Our target is an RNA-binding S4 domain-containing protein from Eubacteriales.

Here is the target sequence: MKQQISIDTPFIRLCDLLKYSGAAETGGQAKLVIQSGEVLVNGEVCTMRGKKLYHGDVAAYGGAEYEVCAPSSGSPAPEDPDTAAQPNTPHAGT

And here is the starting nanobody, numbered sequentially rather than by an antibody scheme: QVQLQESGGGLVQAGGSLRVSCAASGRIDSSYAMAWFRQAPGKEREFLAAMVKPGIKIYGDSVRGRFTISRDYAKNSVDLQLDGLRPEDTAVYYCAAWRIDRSRLSEAAVEYWGQGTQVTVSS

This is the structural model for those sequences.
Amino acid sequence: MKQQISIDTPFIRLCDLLKYSGAAETGGQAKLVIQSGEVLVNGEVCTMRGKKLYHGDVAAYGGAEYEVCAPSSGSPAPEDPDTAAQPNTPHAGT
Amino acid sequence: QVQLQESGGGLVQAGGSLRVSCAASGRIDSSYAMAWFRQAPGKEREFLAAMVKPGIKIYGDSVRGRFTISRDYAKNSVDLQLDGLRPEDTAVYYCAAWRIDRSRLSEAAVEYWGQGTQVTVSS
């Protein structure tokens, strides 16, 4: 099973990913499974519960995969219409 | 008497688009995650998408980039944009909410359910 975790920040911490995806019921459970070596990040065991996951990173646990989708670091062009374009006429030059 | 009320369902042709909306009462504020599920005839209820907290969205495998969740915290509503609809997407679409500190997407963690809105996709 695969899920996509779409964030509007540059990263999400591994423990938060497991908690918010429902892979772990609590932050304490997330800590336990990470520290026991049951979680992979990009195919390699990760025991750092605070590991930052960026766009394209994949966490795997319990037969499921969670792919992070994030804006690139420092990118000014998010998909959010409130930040992507101004509805006013642009040749007024604000 | 907190309520979730869906709208925007209806009949649409295959390949078409539809937007379903869910209005939440004031008790359901930014401390709640909101999500969409669906249940097709003869199938179990299926998770589609969640807005867990500002800036964190989760999509199930079945949406495959066709569905987009958005949430307007000022209007206290959550929408699901349904694009590229197929007859297999015919289902009742349910709005759901739970407190963010639960951090679960299972039906057992859902605190509030809407009544559902029917989406029917004709071939």

Every structure and binding outcome you'll hear about is computed, and none has been measured.

We begin with I56L and K57R, both in the binder's CDR2, and I'd call the pair a winner for predicted binding. Position 57 keeps its backbone hydrogen bond to target S6, and arginine adds a salt bridge to target D8 that lysine did not make. Leucine 56 still rests against target Y20 but gives up isoleucine's contact with target I7, while binder Y59 picks up a contact with target Q4. The new charge pair is a plausible source of the gain, though the substitutions arrive together. Both go into the parent sequence, our best design so far.

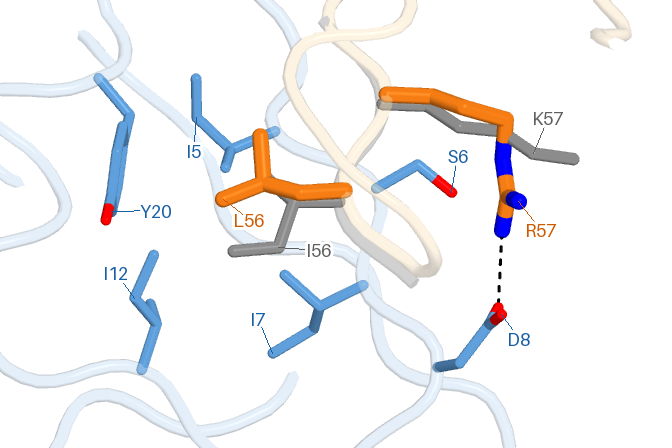
I56L and K57R are shown near target S6, I7, D8 and Y20, with old side chains in gray, new ones in orange and target residues in blue. Here and below, any dashes link polar atoms that lie close in one sampled model; the text goes by what most predictions agree on, which may be fewer bonds.

Y59W in CDR2, together with I100L in CDR3, is likely a major setback. The variant has no reliable predicted placement on the target. In the parent, binder Y59 makes a backbone hydrogen bond to target Q4 and lies against Q4 and S6, whereas binder I100 only grazes target Y20. Tryptophan may be too bulky for that strand surface, but we can't rule out a role for the leucine.

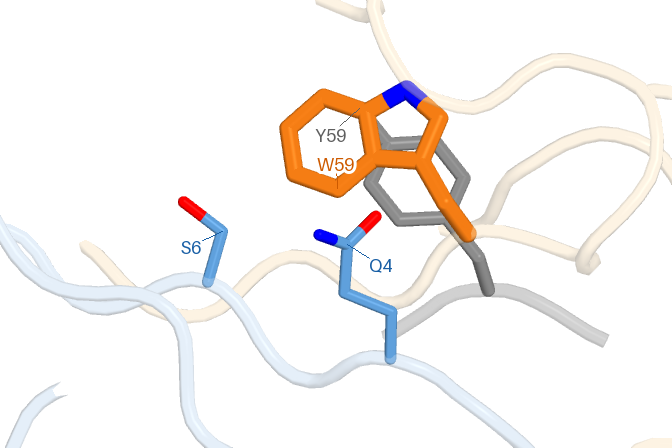
Y59W is shown with target Q4 and S6.

Here's the takeaway for I58Y in CDR2 with S103M in CDR3: predicted binding deteriorates sharply. No convincing complex emerges. Binder I58 normally sits against Q3 and I5 of the target strand and S21 of its helix, where a tyrosine ring might not fit. Binder S103 hydrogen-bonds to the backbones of target K19 and G22, and methionine removes its hydroxyl. Either change could be responsible.

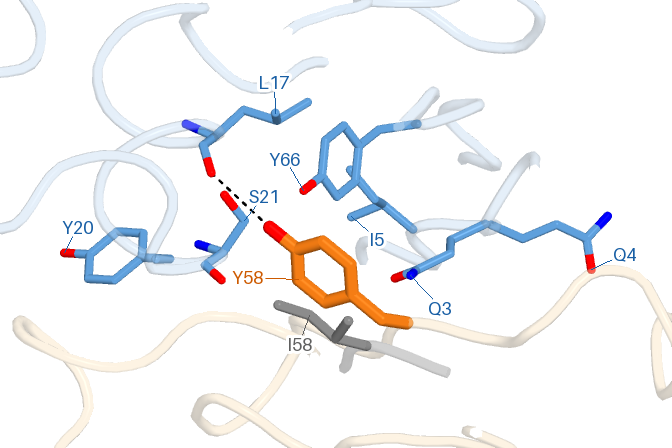
I58Y is shown among target Q3, I5, Y20 and S21.

S103Y on its own renders the binder neither more nor less potent in the prediction. Serine's hydrogen bonds to target K19 and G22 disappear, along with its packing against K19, and the tyrosine leans on target Y20 instead. I infer that those bonds are replaceable and that this position has room for a ring. We keep the parent.

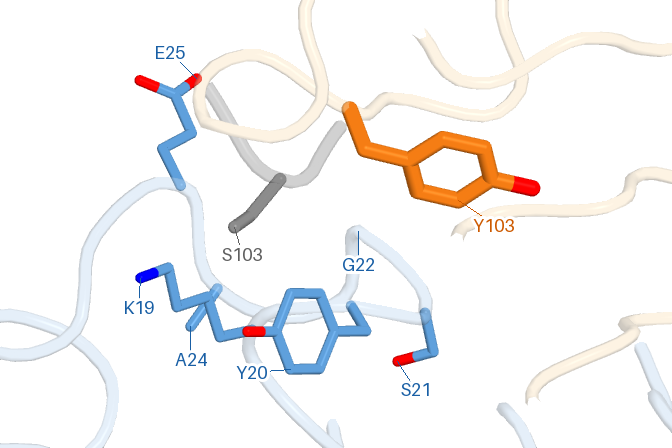
S103Y is shown beside target K19, Y20, S21 and G22.

The variant with Y59H in CDR2 and L105K in CDR3 is predicted to bind more weakly than the parent. Histidine preserves the backbone bond to target Q4 but loses tyrosine's packing against Q4 and S6. Binder L105 rested on target S21, while lysine only brushes G22, and binder I58 loses S21 too. Packing thins at both sites, so the cost may be shared.

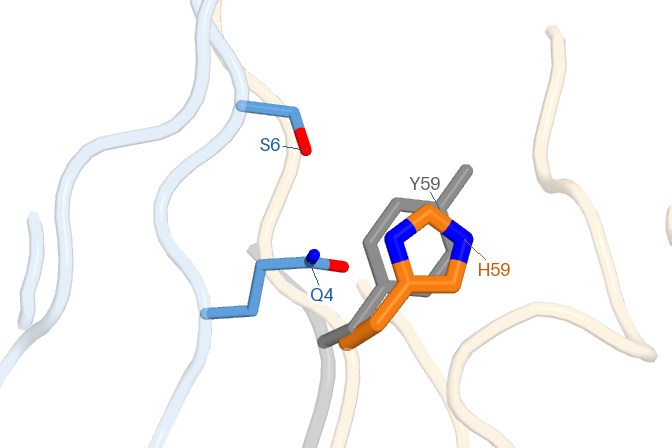
Y59H is shown with target Q4 and S6.

Now take Y59D with L105G, which I'd call a loser for predicted binding. Again the backbone bond from position 59 survives while its packing goes, and glycine 105 hardly reaches target S21 and G22. Binder R57 gains a hydrogen bond and packing with target S6 but loses its salt bridge to D8, and binder R104 loses its own to target E25. Backbone pairing alone seems unable to make up for these losses.

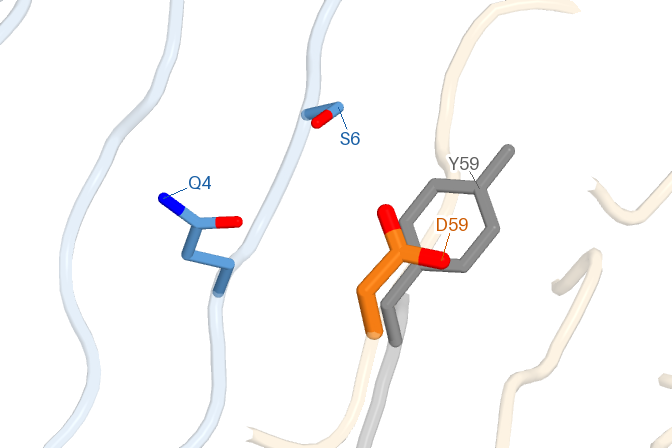
Y59D is shown with target Q4 and S6.

K53E in CDR2, combined with R99S in CDR3, is likely a large setback. The prediction cannot settle on a bound arrangement. Binder K53 lies against target Y20, an aromatic partner that suits lysine's long aliphatic stem and positive tip, while binder R99 has no consistent target contact. Both substitutions remove positive charge, which could matter near the target's acidic D8 and E25, but we can't separate their effects.

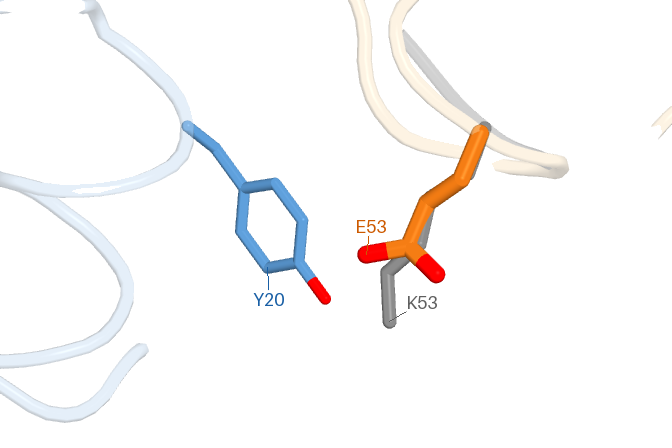
K53E is shown beside target Y20, with the variant overlaid on the parent's pose.

Here's the takeaway for S103G: predicted binding improves. Serine's hydrogen bonds to target K19 and G22 are gone, and glycine makes only glancing contact with K19 and Y20, so the contacts don't explain the gain. Since tyrosine was tolerated here, simple crowding is an unlikely answer. Perhaps glycine's backbone freedom lets CDR3 settle more comfortably. S103G joins the parent sequence.

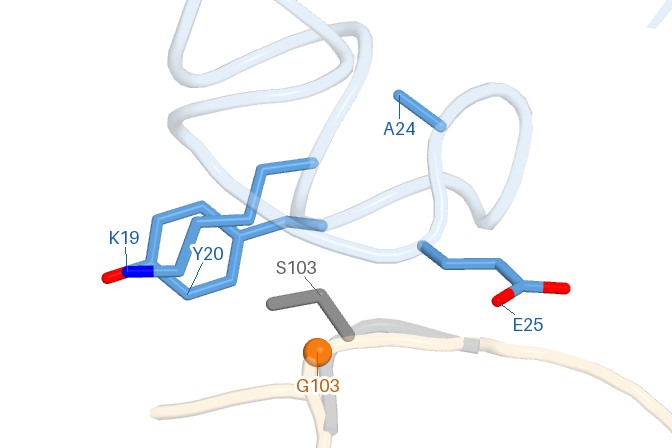
S103G is shown near target K19, Y20, A24 and E25.

G55S in CDR2, with L105I in CDR3, renders the binder much less potent in the prediction. Binder G55 makes a backbone hydrogen bond to target D8, but serine loses it and merely skims S6, I7 and D8. Position 105 has only faint contacts before and after. Binder framework residue R64 gains a hydrogen bond to target Q4 and a salt bridge to E67, without rescuing the variant. I suspect that the loop prefers a backbone shape that glycine adopts easily, though this pair doesn't isolate it.

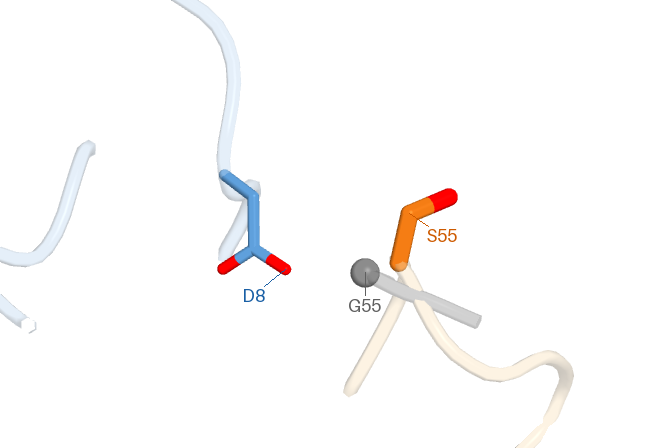
G55S is shown next to target D8.

The R57T variant is predicted to be a far weaker binder than the parent. Threonine keeps the backbone bond to target S6, but it is short and uncharged, and the salt bridge to D8 vanishes. Binder Y59 also loses contact with target S6, and framework D61 with target K2. Because this is a single substitution, we can assign the loss to position 57, where arginine appears to help seat the neighboring stretch of binder.

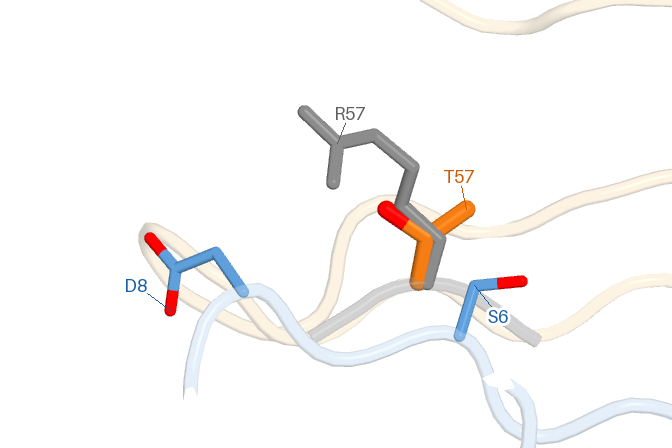
R57T is shown with target S6 and D8.

I'd call R57F with G103H a heavy loser for predicted binding. No dependable binding geometry is found. Phenylalanine cannot replace arginine's salt bridge to target D8, and histidine adds a ring where glycine just skirted target K19 and Y20. The threonine result makes position 57 my main suspect, although the histidine may contribute.

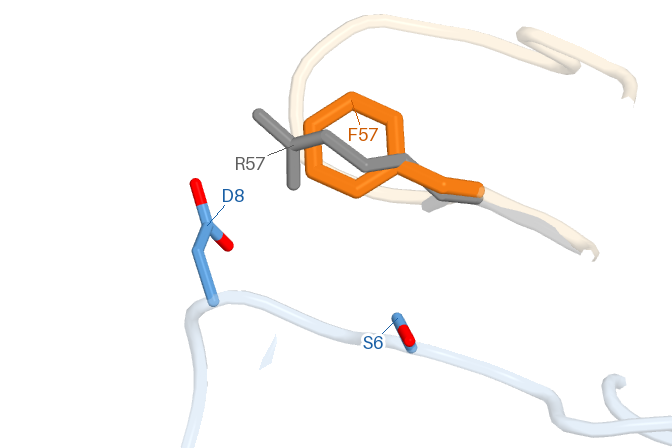
R57F is shown with target S6 and D8.

R102G, in CDR3, is likely a setback. The arginine only brushes target E25, and glycine has no lasting contact at all, so direct contacts explain little. The binder may miss a longer-range attraction to that glutamate, or a second glycine beside G103 may leave the loop too floppy.

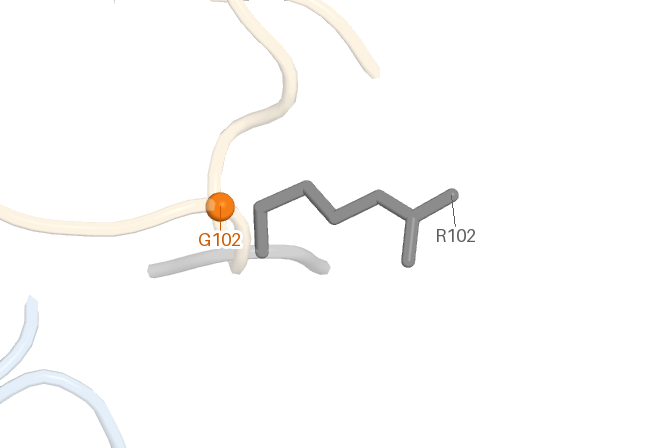
R102G is shown with no target residue close enough to be drawn.

Here's the takeaway for G55L with G103M: predicted binding deteriorates badly. The variant finds no trustworthy position on the target. It replaces both the glycine whose backbone bonds to target D8 and the glycine near target K19 and Y20. Restricting either loop could be costly, and the result doesn't tell us which matters more.

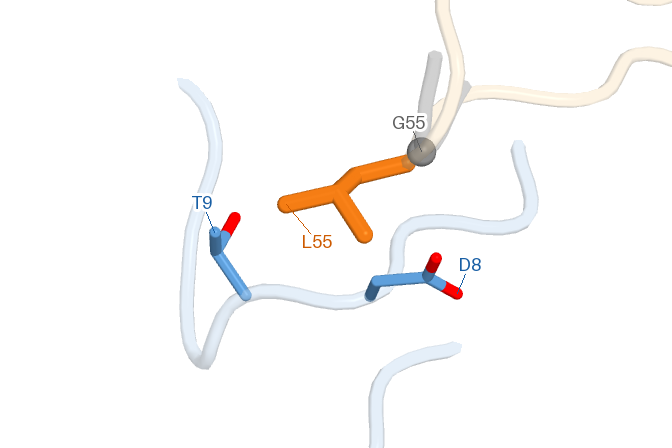
G55L is shown near target D8 and T9, with the variant overlaid on the parent's pose.

V52F, in CDR2, renders the binder far less potent in the prediction. This substitution alone is enough to leave us without a credible complex. Binder V52 nestles against target Y20, as do binder K53 and L56. You might expect an aromatic ring to suit a tyrosine partner, but my reading is that the space fits a compact side chain and phenylalanine overfills it.

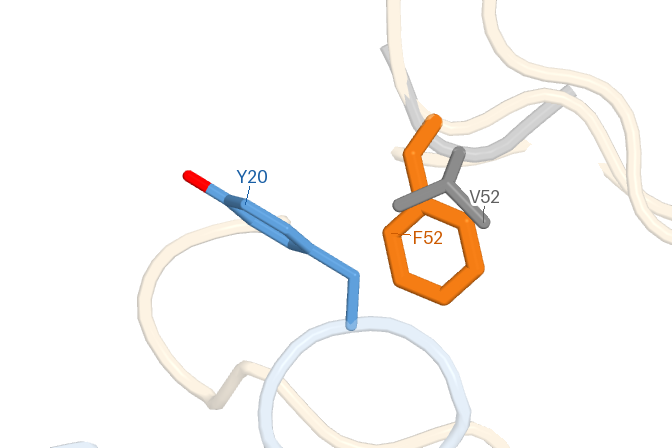
V52F is shown against target Y20, with the variant overlaid on the parent's pose.

The variant carrying G55L and I58L is expected to bind much more weakly than the parent. Once more, the bound arrangement is unresolved. Leucine replaces the glycine that bonds to target D8, and moving the branch point at 58 reshapes the side chain that meets target Q3, I5 and S21. G55L has now appeared in two sharply weaker variants, which casts suspicion on it without clearing I58L.

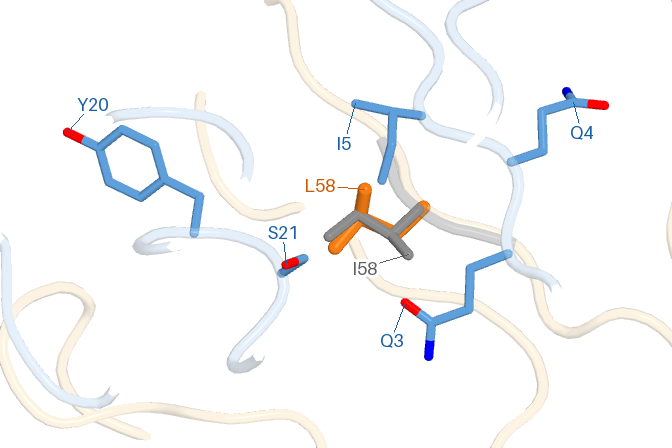
I58L is shown among target Q3, I5, Y20 and S21, with the variant overlaid on the parent's pose.

I'd call G55K with R104N, in CDR3, a loser for predicted binding by a wide margin. Lysine keeps the backbone bond to target D8 and adds packing against D8 and T9, while binder L56 gains contact with target I12. But asparagine 104 retains only the contact with target G22, losing arginine's packing and salt bridge with E25. Binder D61 also loses a backbone bond to target K2. So keeping the D8 bond is not sufficient, and the cost could lie in either loop.

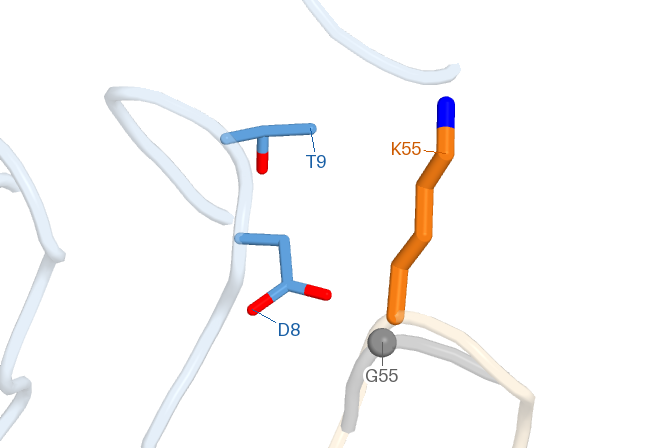
G55K is shown with target D8 and T9.

L56I with I58V, both in CDR2, is likely an improvement. Isoleucine returns to 56, keeping target Y20 and recovering the contact with target I7. Valine 58 holds on to target Q3 and I5 but lets go of S21, and binder R104 loses its salt bridge to target E25. Both new side chains branch at the beta carbon, which favors extended backbone and may help CDR2 lie along the target's strand. Neither can take sole credit, and both are carried forward.

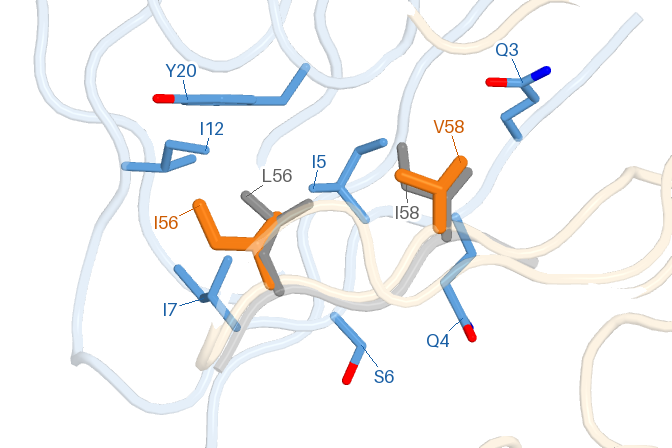
L56I and I58V are shown with target Q3, I5, I7 and Y20.

That gives us the best design overall, which differs from the start by K57R, I58V and S103G. It is predicted to bind far better than the starting nanobody, with a confidently modelled interface.

Here is its sequence: QVQLQESGGGLVQAGGSLRVSCAASGRIDSSYAMAWFRQAPGKEREFLAAMVKPGIRVYGDSVRGRFTISRDYAKNSVDLQLDGLRPEDTAVYYCAAWRIDRGRLSEAAVEYWGQGTQVTVSS

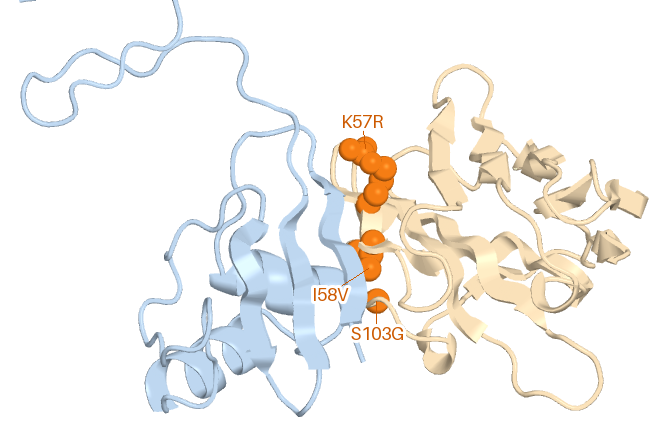
The whole final complex is shown with the target in pale blue, the binder in pale orange and the side chains that differ from the start as orange spheres.

So what does this target want? The predictions favor a CDR2 that runs along the target's N-terminal strand and the loop just beyond, with backbone hydrogen bonds from binder positions 59, 57 and 55 to target Q4, S6 and D8. They favor arginine at 57 to pair with D8, tyrosine at 59 to cover Q4 and S6, and compact, branched hydrophobic residues at 56 and 58 against I7 and I5. Target Y20 is the other focus, met by binder V52, K53 and I56. Framework D61 and R64 extend the interface to target K2, Q4 and E67.

In CDR3, the predictions favor glycine at 103 and arginine at 102. The best design also keeps L105 against target S21 and R104 near G22 and E25, although a salt bridge there appears dispensable.

The clearest things to avoid are a bulky ring at 52, a short neutral residue at 57 and glycine at 102. Replacing G55 or Y59, putting a ring at 58 or reversing the charge at 53 also looks unfavorable in the predictions, though each was tried only alongside another substitution.